# Nanobody substitutions against RlmCD

Target, 23S rRNA (uracil-C(5))-methyltransferase RlmCD: MARQGLRPDVVVLDPPRRGCAREALDAVIAMKAPRLVYVSCEPGTLARDLRYLAIRGYQVREVQPVDMFPWTHHVESIVLMTNSGLKGK

Starting nanobody, numbered sequentially along the chain: EVQLVESGGGLVQAGESLRLSCAASGSTDLLLIMGWYRQPPGKQREGVAAILITGRTHYAESVKGRFAISKANAKNTVYLQMNSLRPEDTAVYYCKVRQIGRSYWGQGTQVTVSS

In silico complex, binder last:
Amino acid sequence: MARQGLRPDVVVLDPPRRGCAREALDAVIAMKAPRLVYVSCEPGTLARDLRYLAIRGYQVREVQPVDMFPWTHHVESIVLMTNSGLKGK
Amino acid sequence: EVQLVESGGGLVQAGESLRLSCAASGSTDLLLIMGWYRQPPGKQREGVAAILITGRTHYAESVKGRFAISKANAKNTVYLQMNSLRPEDTAVYYCKVRQIGRSYWGQGTQVTVSS
Repeated sequence: MARQGLRPDVVVLDPPRRGCAREALDAVIAMKAPRLVYVSCEPGTLARDLRYLAIRGYQVREVQPVDMFPWTHHVESIVLMTNSGLKGK
Repeated sequence: EVQLVESGGGLVQAGESLRLSCAASGSTDLLLIMGWYRQPPGKQREGVAAILITGRTHYAESVKGRFAISKANAKNTVYLQMNSLRPEDTAVYYCKVRQIGRSYWGQGTQVTVSS
């Protein structure tokens, strides 16, 4: 029996400091999720990967620093991206 | 809207353990960060531990190795296991949950560690 709903509502990305491999980004894009949540500890690879996702229609909506300990350390950032052309209508 | 219900606080002796729980209910879509803060007597509120939507955890240096944060996604509940408690851990502990654009705080639960 074929299943509908292989397109998730959201995909969560949590790559290492090197960021996502191009193939991993392509696979995520192919899932056609309307929302992506990208968790990053490395601004350079975050910026690179976000640019790649942007040319594929994903716009940044929110950047949320993980600011639990503001006096001591760099914090991770959680980025919400959406592709409004992929909302199911 | 998200409602948070904390439990598990109390009075214990140094070296003992407690487990705090925080159950989130309501509109629980995309809980990005769930965590615990504490306010010791006469001091500012400070971060203790957090667990991200990915399951990755972060801890204050003063609690690493003694405290463990975890969550049960099916229950939208975050836990703080506090082992080897010290008098310095005495504080009101607050649950905090971060969604897109909004944070929610629990009412706090008192933890008192006597020597």

All structures and outcomes here come from computation, with no affinity measured.

## Step 1

Q: Binder Leu52 touches target Val66, and Arg56 forms salt bridges with target Asp14 and Glu76. What do phenylalanine in place of Leu52 and lysine in place of Arg56, both in CDR2, do?

A: The variant ranks far lower than the baseline, the starting design. It has no reliable modelled placement, so contacts cannot explain the drop.

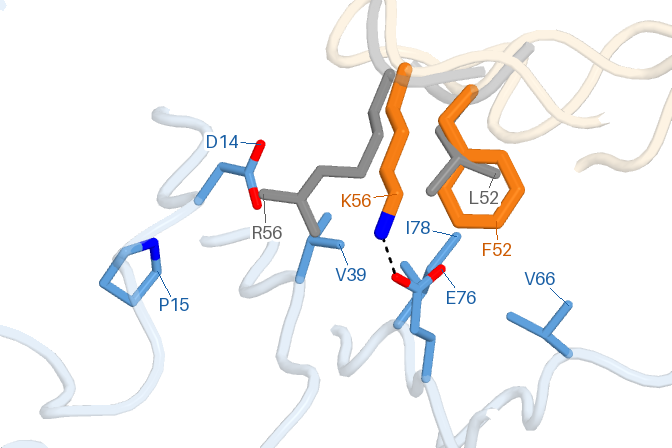
Phenylalanine at 52 and lysine at 56 near target Asp14, Val66 and Glu76, with old side chains gray, new ones orange and target residues blue. Here and below, any dashes link polar atoms that lie close in one sampled model; the description keeps to bonds found in a majority of the models.

## Step 2

Q: CDR1 Leu31 makes no consistent contact, while CDR2 Thr54 meets target Asp14 and Val39. How do phenylalanine in place of Leu31 and valine in place of Thr54 fare?

A: The calculation favors them, and both enter the baseline. Phe31 stays unengaged, Val54 keeps both neighbors, and binder Gly101 gains a backbone hydrogen bond to target Glu62. Replacing a hydroxyl with a methyl may suit hydrophobic Val39, though neither substitution is isolated.

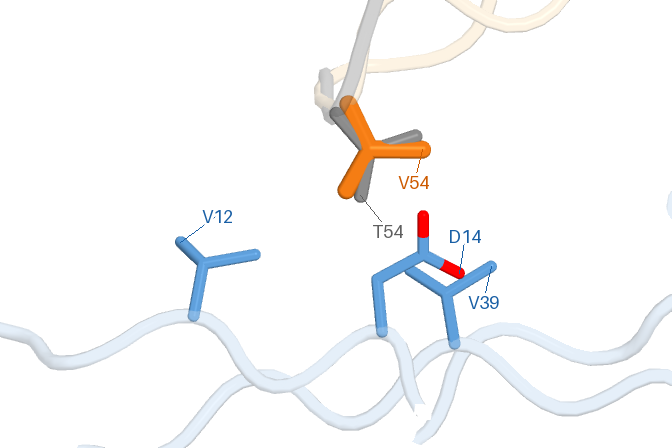
Valine at 54 beside target Val12, Asp14 and Val39.

## Step 3

Q: CDR1 Leu30 rests against target Val10 and Arg35, and Leu52 against target Val66. What follows from glutamine in place of Leu30 and lysine in place of Leu52?

A: Predicted binding diminishes, and the baseline stays. The nanobody sits differently: Gln30 hydrogen-bonds to the target's Gly5 backbone, while Lys52 pairs with target Asp14 and Glu76. These polar links apparently cannot replace the leucines' hydrophobic contacts.

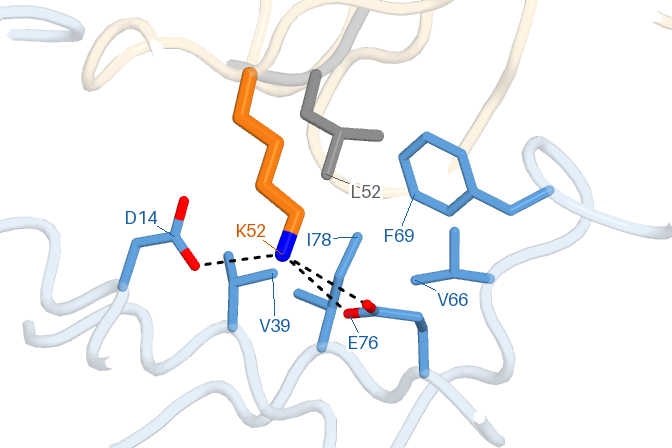
Lysine at 52 with target Asp14, Val66, Phe69 and Glu76.

## Step 4

Q: Leu52 contacts target Val66, and CDR2 Tyr59 only grazes target Phe69. What about tyrosine in place of Leu52 and phenylalanine in place of Tyr59?

A: The pair is strongly disfavored by the calculation and dropped. Phe59 remains peripheral. Tyr52 trades Val66 for target Val39 and a hydrogen bond to Glu76, while binder Val54 loses Val39. The ring may displace its neighbors.

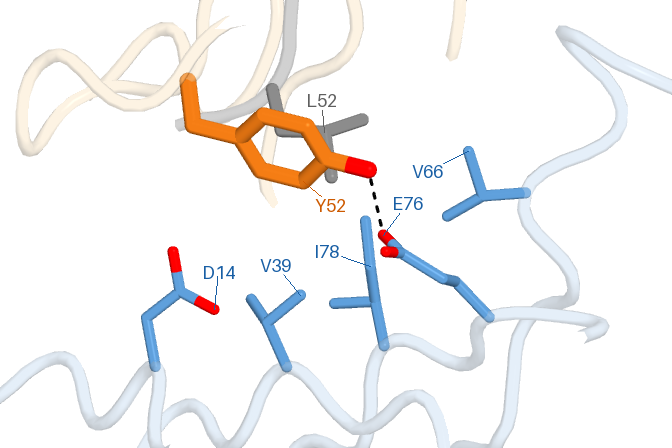
Tyrosine at 52 among target Val39, Val66 and Glu76.

## Step 5

Q: Leu52 meets target Val66; CDR3 Arg98 forms a salt bridge with target Glu62 and a hydrogen bond with Gln64. How do asparagine in place of Leu52 and threonine in place of Arg98 compare?

A: They rank lower and are discarded. Asn52 hydrogen-bonds to target Glu76 but leaves Val66, and Thr98 merely touches Gln64. The lost hydrophobic contact or the lost charge pair could be responsible.

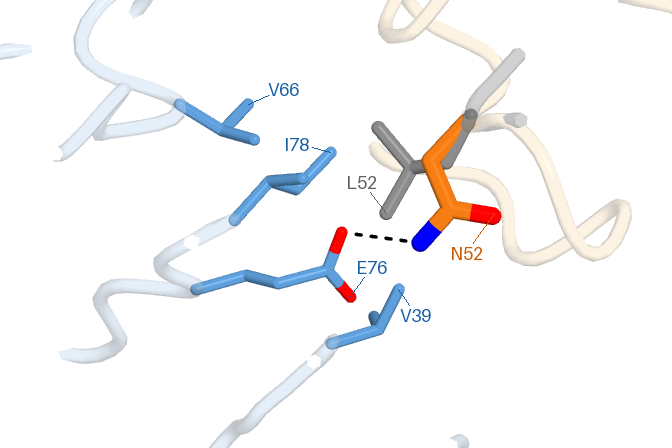
Asparagine at 52 near target Val66 and Glu76.

## Step 6

Q: Arg56 bridges target Asp14 and Glu76, and Tyr59 brushes target Phe69. What happens with leucine in place of Arg56 and asparagine in place of Tyr59?

A: The change is predicted to diminish binding and is not kept. Asn59 stays marginal. Leu56 touches Glu76 but cannot offset either negative charge, which is the likelier cost.

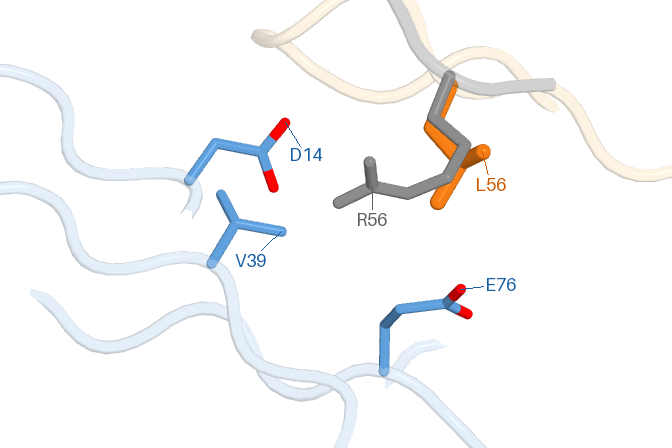
Leucine at 56 facing target Asp14 and Glu76.

## Step 7

Q: In CDR3, Arg98 engages target Glu62 and Gln64, and Ile100 lies against target Leu80. What do glycine in place of Arg98 and tyrosine in place of Ile100 bring?

A: The ranking is essentially unchanged, so the baseline stands. Gly98 scarcely reaches the target. Tyr100 keeps Leu80 and hydrogen-bonds to target Arg35 and, through its backbone, Glu62, perhaps making up for the arginine.

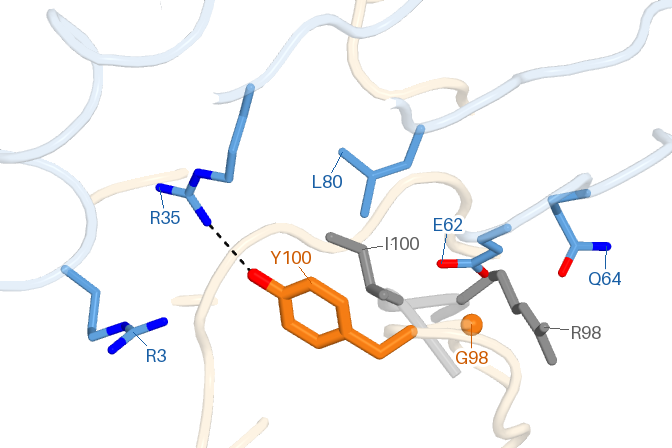
Glycine at 98 and tyrosine at 100 with target Arg35, Glu62, Gln64 and Leu80.

## Step 8

Q: Leu30 touches target Val10 and Arg35, and Arg56 pairs with target Asp14 and Glu76. How does the design respond to aspartate in place of Leu30 and lysine in place of Arg56?

A: It ranks far lower, without a dependable modelled arrangement, and is set aside. Step 1 also included Lys56, casting suspicion on it, but a charge beside hydrophobic Val10 could hurt too.

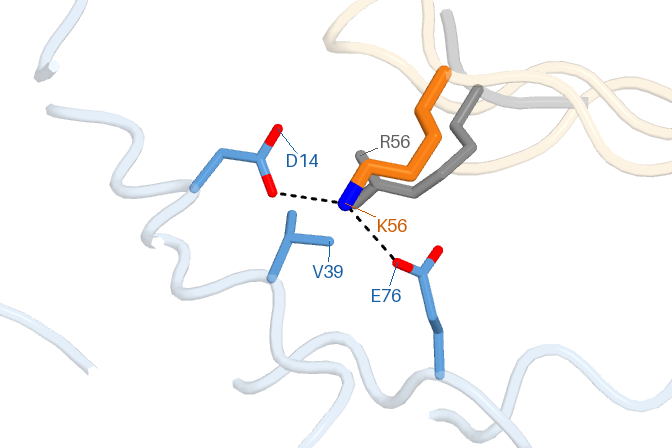
Lysine at 56 near target Asp14, Val39 and Glu76.

## Step 9

Q: CDR2 Ala50 touches target Met68, and Arg98 engages target Glu62 and Gln64. What results from glutamate in place of Ala50 and lysine in place of Arg98?

A: Together they are predicted to boost binding and are carried forward. Glu50 still meets Met68, possibly offering it more surface. Lys98 keeps Gln64 and moves its salt bridge to target Asp67. The contacts do not show which substitution helps.

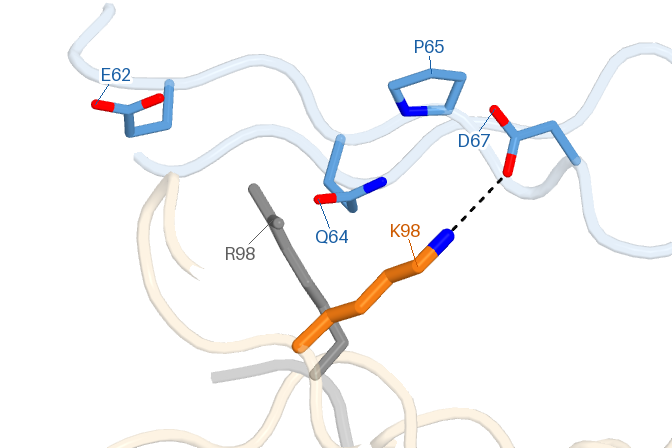
Lysine at 98 among target Glu62, Gln64 and Asp67.

## Step 10

Q: Leu52 now contacts target Val66 and Glu76, while Tyr59 skims target Phe69. What is the effect of phenylalanine in place of Leu52 and arginine in place of Tyr59?

A: The calculation strongly disfavors them, leaving the baseline intact. Arg59 stays peripheral. Phe52 adds target Val39, but binder Leu30 loses target Arg35, and Leu32 and Ile33 lose target Gln64. The ring may shift how CDR1 sits.

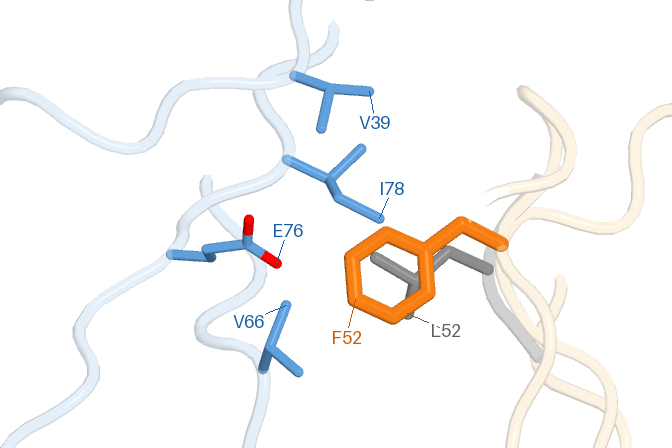
Phenylalanine at 52 against target Val39, Val66 and Glu76.

## Step 11

Q: Phe31 has no regular partner, and Leu52 meets target Val66 and Glu76. What about leucine in place of Phe31 and isoleucine in place of Leu52?

A: The variant ranks about level and is not adopted. Leu31 is likewise unengaged, and Ile52 touches target Val66 and Ile78. A similarly sized aliphatic side chain seems to fit, and position 31 appears to matter little.

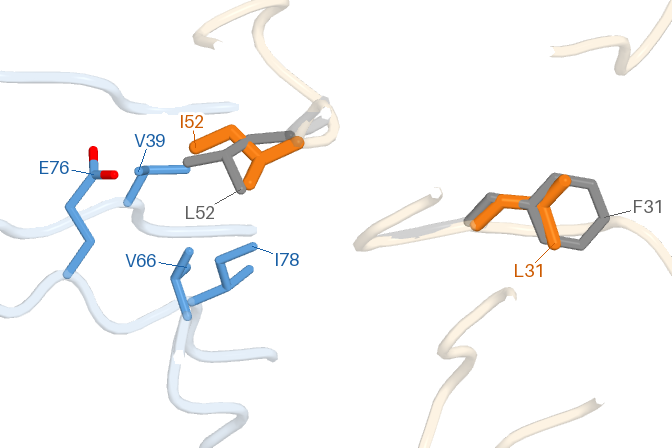
Leucine at 31 and isoleucine at 52, with target Val66, Glu76 and Ile78.

## Step 12

Q: CDR1 Leu32 contacts target Gln64 and Ile78, and Val54 contacts target Asp14 and Val39. How do asparagine in place of Leu32 and tyrosine in place of Val54 fare?

A: Predicted binding diminishes sharply, so neither is kept. Asn32 hydrogen-bonds to Gln64 but leaves Ile78, and Tyr54 moves to target Val12 and Val37. Binder Asp29 and Leu30 lose target Arg35, suggesting that added bulk or lost hydrophobicity unseats CDR1.

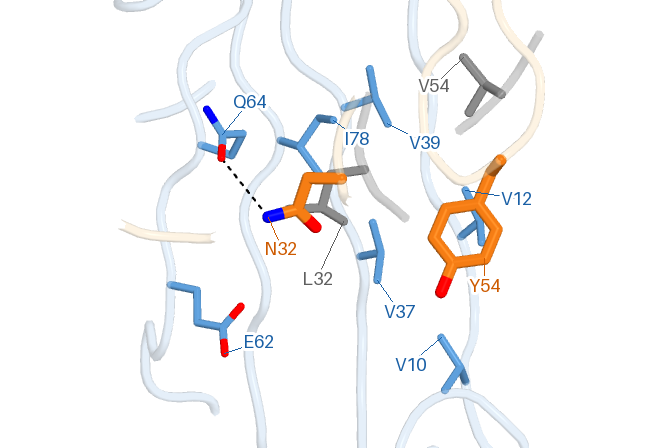
Asparagine at 32 and tyrosine at 54 with target Val12, Val37, Gln64 and Ile78.

## Step 13

Q: In CDR3, Ile100 touches target Glu62 and Leu80, while Gly101 hardly reaches Glu62. What follows from proline in place of Ile100 and phenylalanine in place of Gly101?

A: The design ranks higher and becomes the baseline. Pro100 keeps Leu80. Phe101 lies against target Arg61, Glu62 and Leu80, with a backbone hydrogen bond to Glu62, which binder Lys98 now also pairs with. The ring probably covers open surface, and proline may stiffen the loop.

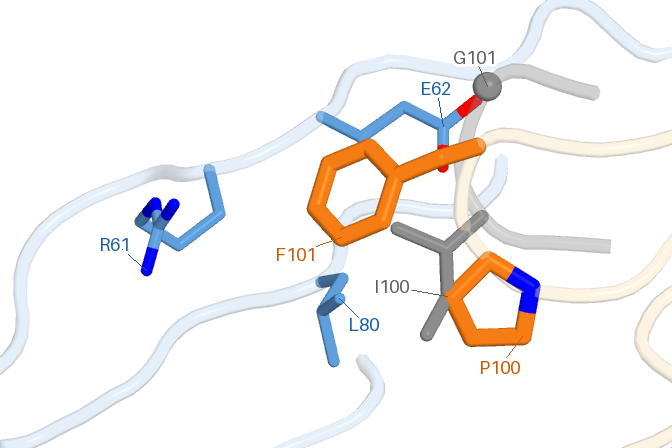
Proline at 100 and phenylalanine at 101 beside target Arg61, Glu62 and Leu80.

## Step 14

Q: Arg56 bridges target Asp14 and Glu76, and Phe101 covers target Arg61, Glu62 and Leu80. What do phenylalanine in place of Arg56 and asparagine in place of Phe101 do?

A: They are disfavored by the calculation and dropped. Phe56 touches Glu76 without salt bridges, and Asn101 retains only the backbone hydrogen bond. Either loss could explain the decline.

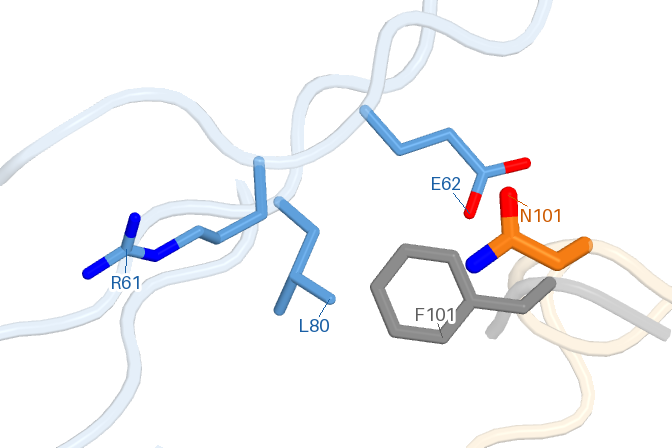
Asparagine at 101 near target Arg61, Glu62 and Leu80.

## Step 15

Q: Leu32 now rests on target Val37 and Ile78, and Tyr59 grazes target Phe69. How do phenylalanine in place of Leu32 and tryptophan in place of Tyr59 compare?

A: Predicted binding holds roughly steady, and the baseline remains. Phe32 keeps both partners and adds target Gln64, while Trp59 stays marginal. There seems to be room for a nonpolar ring at 32.

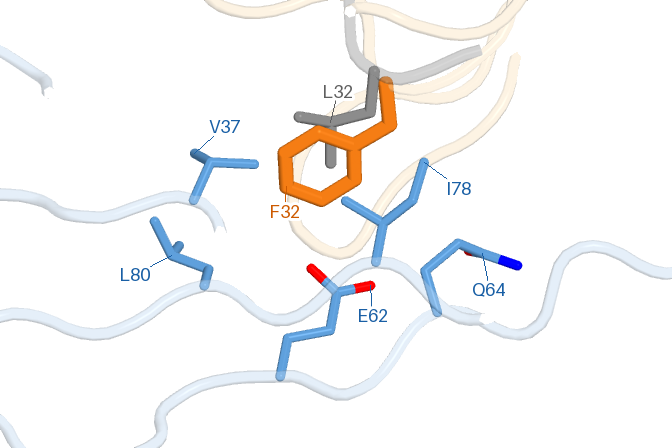
Phenylalanine at 32 against target Val37, Gln64 and Ile78.

## Step 16

Q: Leu52 touches target Val66 and Glu76, and Tyr59 brushes target Phe69. What happens with tyrosine in place of Leu52 and isoleucine in place of Tyr59?

A: The pair ranks lower and is left behind. Ile59 is still peripheral, and Tyr52 keeps both neighbors while hydrogen-bonding to Glu76. These contacts do not explain the drop, though every variant with a ring at 52 ranks lower.

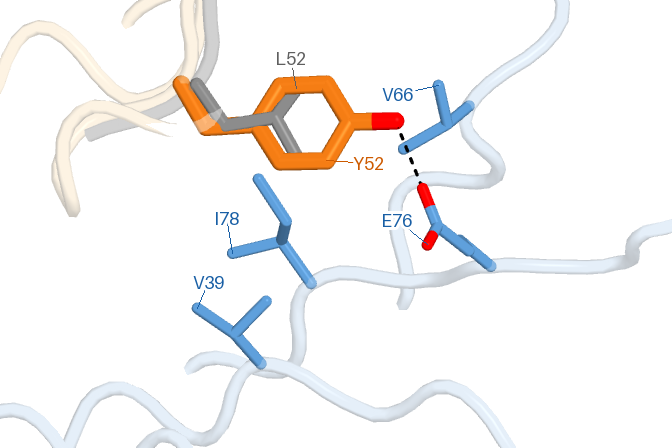
Tyrosine at 52 beside target Val66 and Glu76.

## Step 17

Q: Leu30 contacts target Val10, Arg35 and Val37, and Leu32 contacts target Val37 and Ile78. What comes of tyrosine in place of Leu30 and tyrosine in place of Leu32?

A: The calculation disfavors them, and the baseline stays. Tyr32 makes the same contacts as Phe32 did, but Tyr30 keeps only Val10, and binder Asp29 loses its salt bridge to Arg35. Poor fit at 30 is the likelier cause.

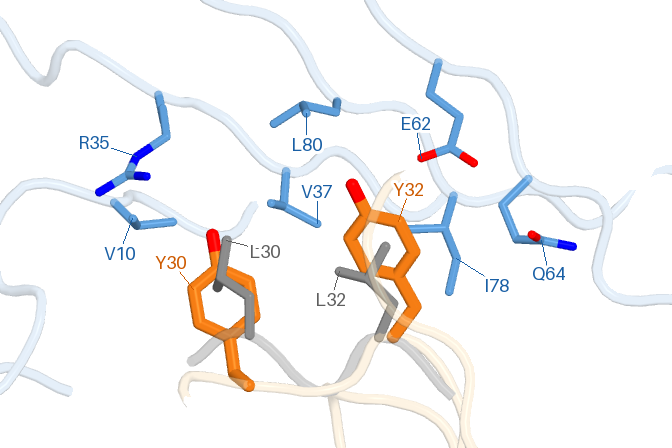
Tyrosines at 30 and 32 with target Val10, Arg35, Val37 and Ile78.

## What this target wants

The best design, from step 13, ranks far higher than the start and has a confidently predicted interface. It carries Phe31, Glu50, Val54, Lys98, Pro100 and Phe101.

Final sequence: EVQLVESGGGLVQAGESLRLSCAASGSTDLFLIMGWYRQPPGKQREGVAEILIVGRTHYAESVKGRFAISKANAKNTVYLQMNSLRPEDTAVYYCKVKQPFRSYWGQGTQVTVSS

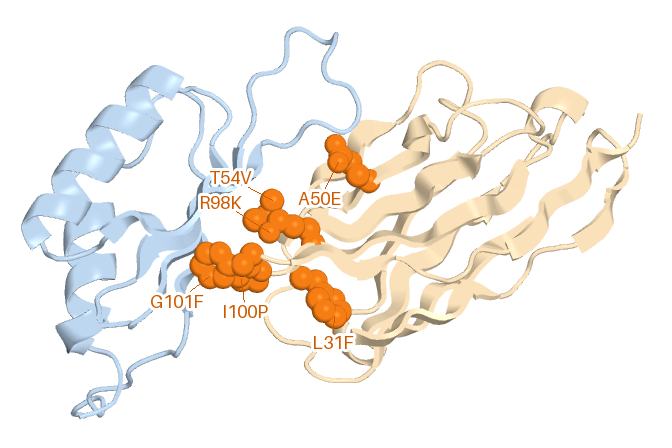
The final complex, with the target pale blue, the binder pale orange and side chains differing from the start as orange spheres.

The predictions favor hydrophobic coverage of the target's strands and adjoining loops: Leu30 on target Val10 and Val37, leucine or phenylalanine at 32 on Val37 and Ile78, leucine or isoleucine at 52 on Val66, Val54 on Val39, and Pro100 with Phe101 on Leu80.

Charge pairs accompany this coverage: binder Arg56 with target Asp14 and Glu76, Asp29 with target Arg35, and the more replaceable Lys98 with target Glu62. Binder Tyr37 and Glu50 meet target Met68, while positions 31 and 59 contribute little direct contact.

Because substitutions come in pairs, individual effects remain inferences. Still, the predictions argue against rings or polar residues at 52, polar or bulky residues at 30, tyrosine at 54 together with asparagine at 32, and replacing Arg56, even with lysine.